# Shaping a Nanobody Against a PDZ Domain Protein

The target, a PDZ domain-containing protein from Clupeocephala: MSPPLAMWEREAVVVELEKGESGLGFSILDYQVSHTDASKTVLVIRSLVPGGVADKDGRLLPGDRLMFVNETDLEGSSLDYAVHVLKSTGYGPVRIGVAKPLPVSRLLIVCVHSFAKFRL

The starting nanobody: EVQLVESGGGLVQPGGSLRLSCTTSTSISRLDVLGWYRQAPGKQRELVASIDFIGFTEYADSMKGRFTISRDNARNTVFLEMNNLTTEDTAVYYCNAKYFRYGGGVDDYWGQGTQVTVSS

Modelled complex:
């Protein structure tokens, strides 16, 4: 788990989405959490496809930290690996674990550049 | 292409307050980081405050407690509330937006600036 831990809740909320031909309907990015170490990143939901599966479900939101998909732990994983795992899921139910941003996270002064974004 | 338009600058006495606004030509929910920079004559442009898509903020140390950045997605506007101003705050204030491209890379967009002058 990358510091600073105070930016997100520790416990996962599990969201089950029905993956179809249009995918899951969200994008992720590698959010940098250290001013001095660009390799210190966490995976974060960036956007929802309007009218897509995640958008219609309503529980995943931009800013959520992606923790796991089905039985695969994504904490500490690269963006490329996470994209591979998510794209490799079959059609049907996909279980997604996310941590919600803390209500006081706007007081934590960590605003850093992302390296890349990918749609799923 | 994103266009940024600042407003709210002007002449204010020491100890006074101003609120700067920056309106964007696109939905600010699509932009990854919004910020305010300033440049005094003969000095380098410096970060004043930034806010990202999650809502996490960053402030330069000398502005902490006096300045507040905020955003209004519905109005496509980012604000800088400046309190307890001193003559050392005299500068041109620039709105900045960063967009993280899919696959990598960062686009920077800048406004034309608004003058803030703190003088008796």

The site spans target strands carrying L29, Y31, V44 and R46, a stretch from S105 to R119, and M7 and W8 near the N-terminus. The nanobody meets it with all three binding loops, CDR1 to CDR3. Numbering runs sequentially along each chain and follows no antibody scheme.

Every structure and binding outcome here is computed, not measured. Each mutant carries two swaps in the binder and is compared with the parent, the best design so far.

## The CDR2 aromatics and the CDR1 charge

The first mutant is F53Q+F56M. In CDR2, F53 rests against target L29, Y31, V44 and R46, and F56 against target M7, W8, Y31 and R106. Predicted binding falls sharply, and no reliable pose emerges. Flexible chains probably make poor substitutes for flat rings on this largely nonpolar surface.

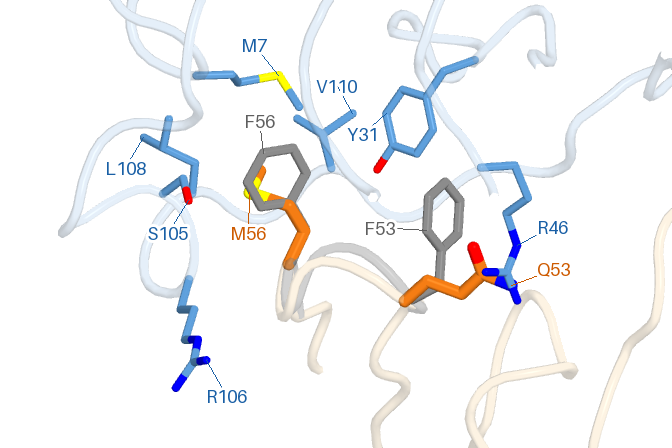
F53Q+F56M overlaid on the parent's pose near target M7, Y31 and R46, with old side chains gray, new ones orange and target residues blue. The close-ups each come from a single predicted structure, whose polar contacts are dashed; the text counts only contacts that most of the models share.

F56I+V106L changes the same F56, along with a CDR3 valine that grazes target S114. This mutant is predicted to bind far more loosely and has no dependable placement. Isoleucine is hydrophobic too, so shape may matter at 56, though V106L could contribute.

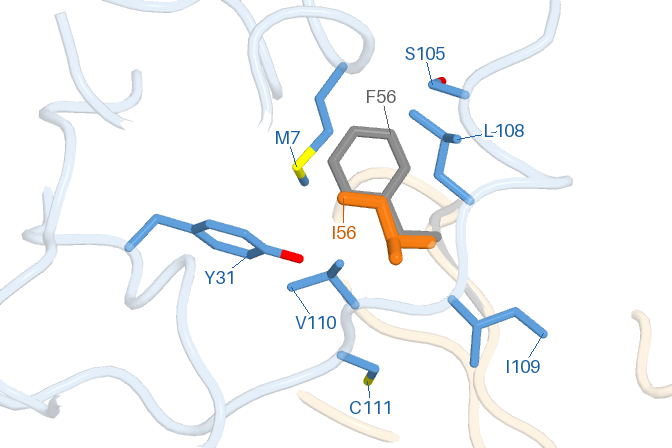
F56I overlaid on the parent's pose near target M7, Y31 and L108.

In D32S+G55N, the CDR1 aspartate being replaced forms salt bridges with target R46 and K117, while G55 has no lasting contact. The computed outcome is a large loss, with the pose unresolved. Serine cannot balance two positive charges, which is a likely cause.

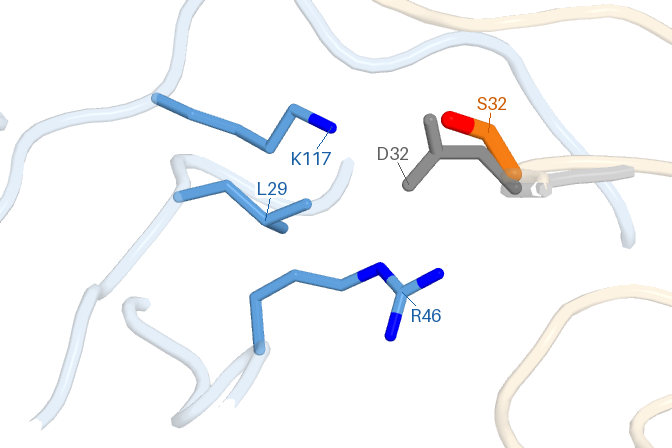
D32S overlaid on the parent's pose near target L29, R46 and K117.

## CDR2 and CDR3 along the target's C-terminal stretch

Next comes T57W+F100G. T57 hydrogen-bonds to the backbone of target R106. In CDR3, F100 lies against target H113 and S114, and its backbone bonds to target K117. The model suggests tighter binding, and this mutant becomes the parent. W57 lies across target S105 and L107, and G100 keeps the backbone bond. Binder D32 also gains contact with target F115, and binder F53 with target P62. The indole may bury more surface, or removing the phenyl ring may ease crowding.

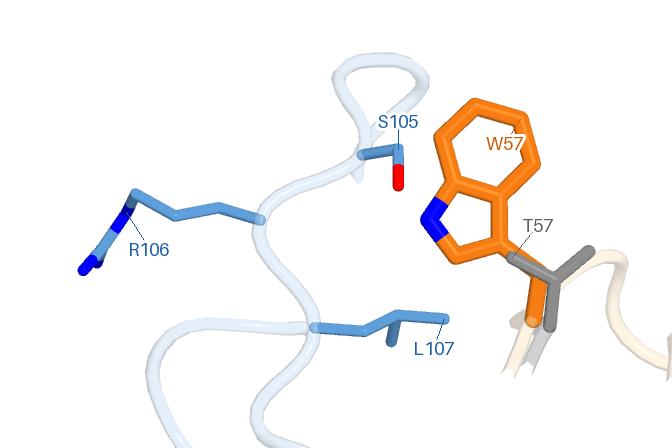
T57W beside target S105, R106 and L107.

F56N+G103F alters the ring now touching target M7, W8 and Y31, and a glycine that brushes target K117. The predicted effect is strongly unfavorable, leaving no trustworthy pose. Asparagine is small and polar for this patch, and a ring at 103 may crowd CDR3.

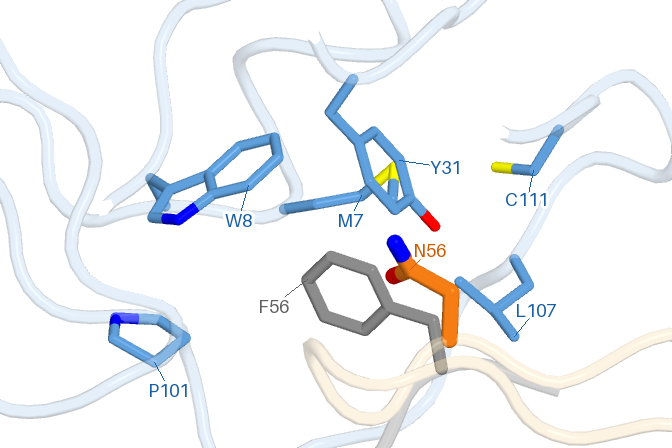
F56N overlaid on the parent's pose near target M7, W8 and Y31.

L31F+G100R changes two residues that make backbone hydrogen bonds, L31 to target R46 and G100 to target K117. Predicted binding goes down. Both bonds survive, and R100 adds contact with target S114, F115 and K117, so the contacts do not explain the decline. Placing a positive charge beside that lysine may be costly.

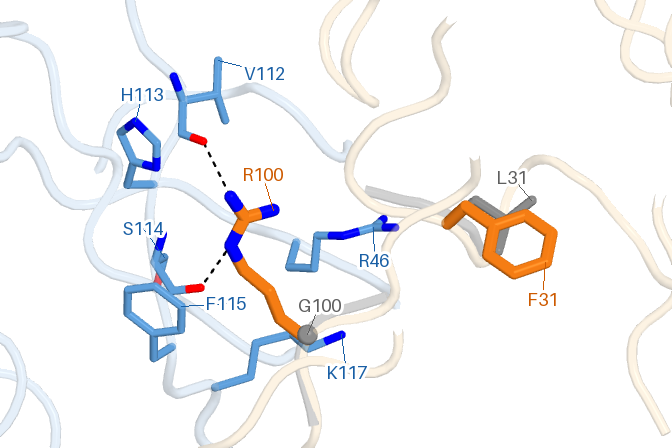
L31F+G100R with target R46, S114, F115 and K117.

In I54F+W57Y, the isoleucine sits against target Y31, G63 and P101, and the tryptophan against target S105 and L107. The mutant is expected to bind much more weakly, and its placement is uncertain. A phenyl ring may not fit the space at 54, while tyrosine offers less surface at 57.

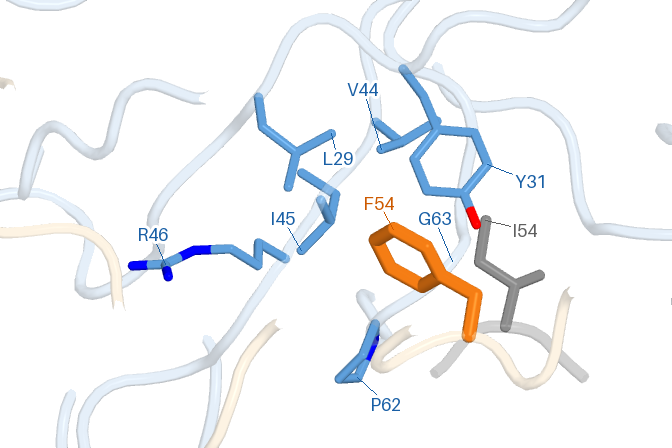
I54F near target Y31, P62 and G63.

G100W+V106T replaces the glycine bonded to target K117 and a valine now resting on target F115. The predicted outcome is a loss, and the binder shifts. W100 moves onto target L29, Y31 and Q32, and T106 only skims that glutamine. Binder D32 loses target K117 and F115, and binder F53 loses target P62. The bulky indole seems to gain its contacts at the expense of existing ones.

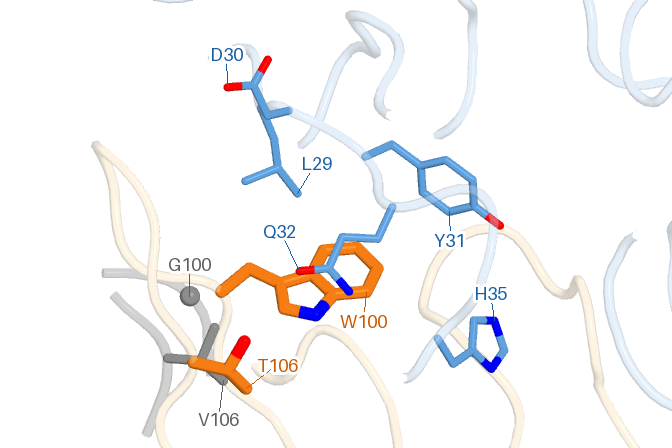
G100W+V106T near target L29, Y31 and Q32, with the old binder overlaid on the new pose.

## The loops facing target R46 and K117

R30D+G100V again alters residues that bond through their backbones, R30 to target R46 and G100 to target K117. The modeled complex points to stronger binding, and this mutant is the new parent. Both bonds remain, and V100 nestles against target A116 and K117. Binder E58 gains a hydrogen bond to target H35, while binder D32 leaves target F115. Valine may add packing without crowding, and aspartate may suit the positive surroundings, but the two effects cannot be separated.

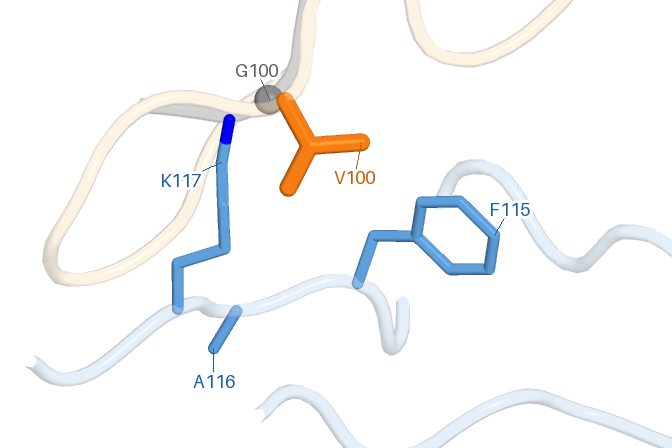
G100V beside target F115, A116 and K117.

S29R+K98R changes a serine whose backbone bonds to target R46 and a lysine at the edge of target V112. The predicted effect is about neutral, so the parent stays. R29 retains the backbone bond, and R98 makes no persistent contact. Neither side chain appears to contribute much.

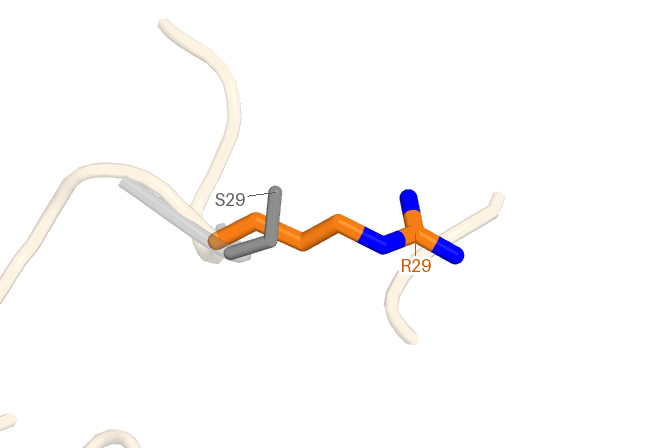
S29R, with no target residue close enough to be drawn.

## CDR2 around target Y31

D52E+Y99N replaces an aspartate that hydrogen-bonds to target Y31 and presses against it and target L108, plus a tyrosine that just reaches target K117. Predicted binding drops steeply, and no convincing pose is found. Glutamate keeps the charge, but its extra carbon may overshoot the hydrogen-bonding position. Y99 might also support its own loop.

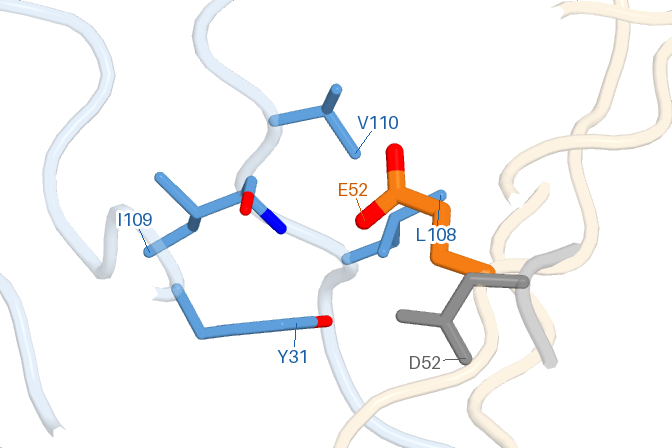
D52E overlaid on the parent's pose near target Y31 and L108.

In F53Y+I54K, the phenylalanine touches target L29, Y31, V44, R46 and P62, and the isoleucine touches target Y31, G63 and P101. Binding is predicted to be far looser, with no settled pose. Both swaps push polar groups into mostly nonpolar contacts, where shedding water is probably expensive.

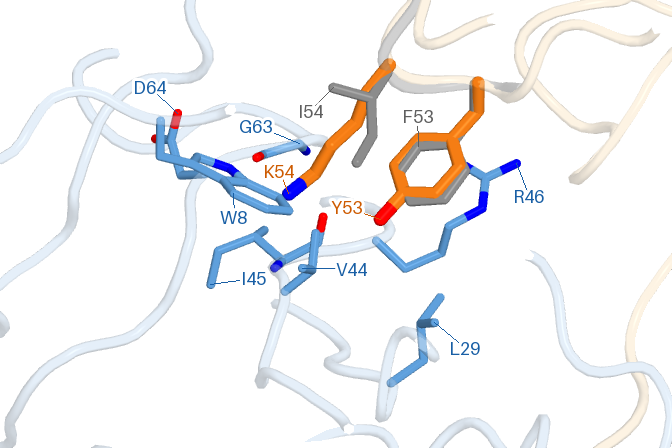
F53Y+I54K overlaid on the parent's pose near target L29, V44 and G63.

V33T+F56L pairs a CDR1 valine that has no regular contact with the ring now spanning target M7, W8, Y31, P101 and L108. The computed result is a large loss. T33 grazes target V112, and L56 reaches only target M7, Y31 and L107. Binder E58 and V100 pick up target C111 and S114, respectively. However, binder I54 loses target P101, and the hydrogen bonds from binder E58 to target H35 and binder Y102 to target S47 disappear. Leucine seems unable to span the patch as the ring does.

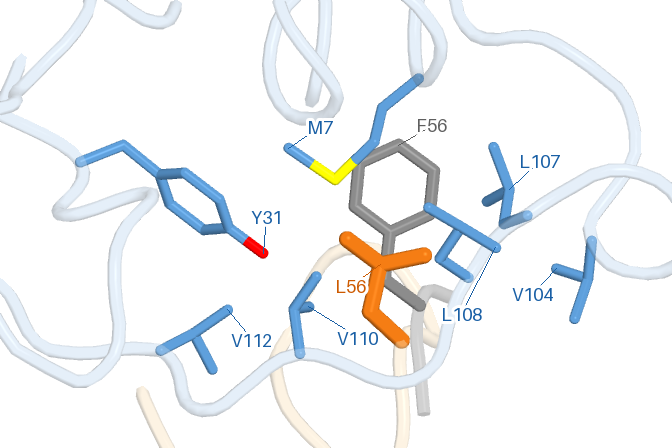
F56L among target M7, Y31 and L107.

D52P+W57T changes the aspartate bonded to target Y31 and the tryptophan that now covers target S105 and R106 and pairs backbones with target L108. The model suggests much weaker binding. P52 and T57 make only glancing contact with target Y31 and L108, respectively. Binder F56 loses target W8 and P101, and binder E58 loses target H35. Proline cannot supply aspartate's hydrogen bond and may also distort CDR2.

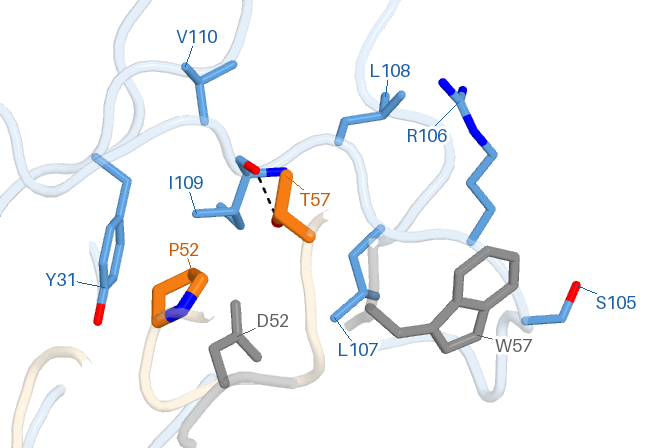
D52P+W57T near target Y31, S105 and L108.

## Across the three loops

D52S+V100P alters that aspartate again, together with the valine that touches target A116 and bonds to target K117. The predicted effect is heavily unfavorable. S52 still bonds to target Y31 but no longer touches target L108. P100 contacts target V112 and lacks the K117 bond. Binder D32 also loses target K117, and binder Y102 loses target S27 and S47. Proline, being rigid and without a backbone NH, plausibly disrupts how CDR3 lies along the target strand.

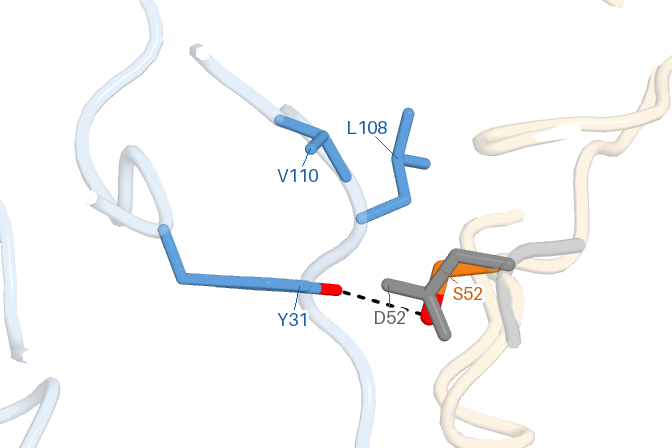
D52S with target Y31, L108 and V110.

D32R+G55D replaces the salt-bridge partner of target R46 and K117, and a glycine lightly touching target V104. Predicted binding plunges, and the model finds no credible pose. Arginine would face two like charges. As with D32S, though, G55 changes too, and losing its flexibility could matter.

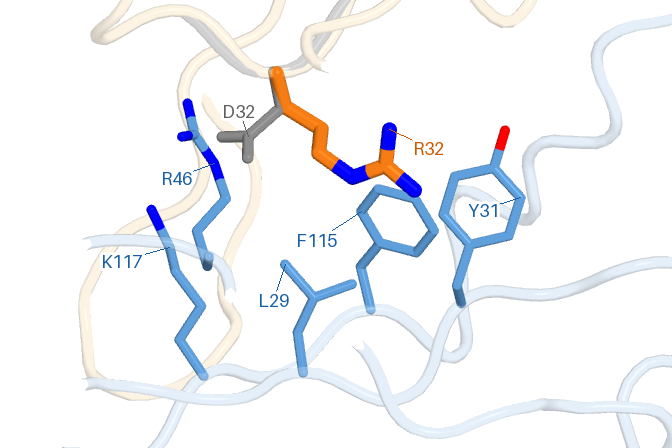
D32R overlaid on the parent's pose near target R46 and K117.

In I54L+V100W, the isoleucine contacts target Y31, G63 and P101, and the valine target A116 and K117. The mutant is predicted to bind more loosely. L54 trades target P101 for target W8, while binder F56 loses both. W100 keeps the K117 bond, lies along target V112 to S114 and bonds to the serine's backbone. Those additions apparently fail to offset the disturbed CDR2 packing.

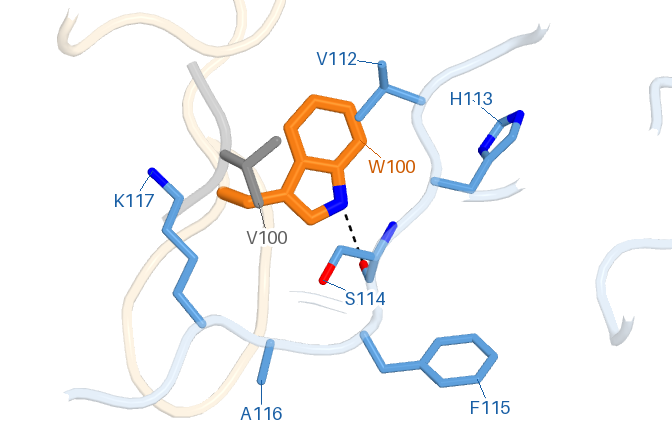
V100W along target V112, H113, S114 and K117.

D30Y+F56W changes the aspartate whose backbone bonds to target R46 and the ring on target M7, W8, Y31, P101 and L108. The computed outcome is a loss. Y30 keeps the backbone bond, W56 retains every partner except target L108, and binder V100 gains target S114. The decline is milder than in the other mutants at 56, consistent with a preference for an aromatic ring. Removing the charge at 30 may also count.

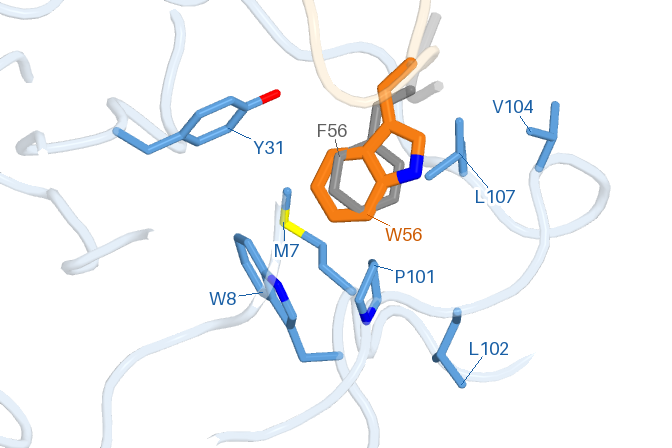
F56W among target M7, W8, Y31 and P101.

## What the target wants

The best design carries R30D, T57W and F100V. It is predicted to bind far better than the start, with moderate confidence in the modeled interface.

Its sequence: EVQLVESGGGLVQPGGSLRLSCTTSTSISDLDVLGWYRQAPGKQRELVASIDFIGFWEYADSMKGRFTISRDNARNTVFLEMNNLTTEDTAVYYCNAKYVRYGGGVDDYWGQGTQVTVSS

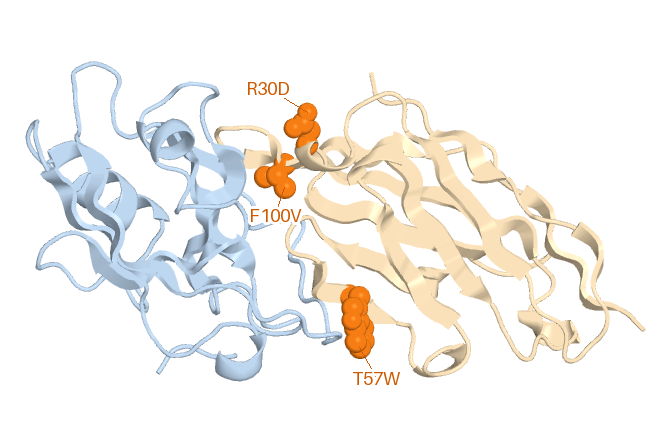
The whole final complex, with the target pale blue, the binder pale orange and side chains that differ from the start as orange spheres.

Because swaps come in pairs, each preference is an inference. In CDR2, the predictions favor a closely fitted cluster around target Y31: a short aspartate at 52, phenylalanines at 53 and 56, and isoleucine at 54. Beside it, they favor tryptophan at 57, against target S105 and R106.

In CDR1, they favor aspartate at 32, between target R46 and K117. Binder positions 29 to 31 bond to target R46 through the backbone, with aspartate possibly helpful at 30. In CDR3, they favor a compact side chain such as valine at 100, preserving the backbone bond to target K117. Binder G103 also bonds to that lysine, and binder Y102, never varied, covers target S27 and K117 to R119.

The predictions argue against added polarity at 53 and 54, nonaromatic residues at 56, a neutral or positive residue at 32, and bulk or proline at 100.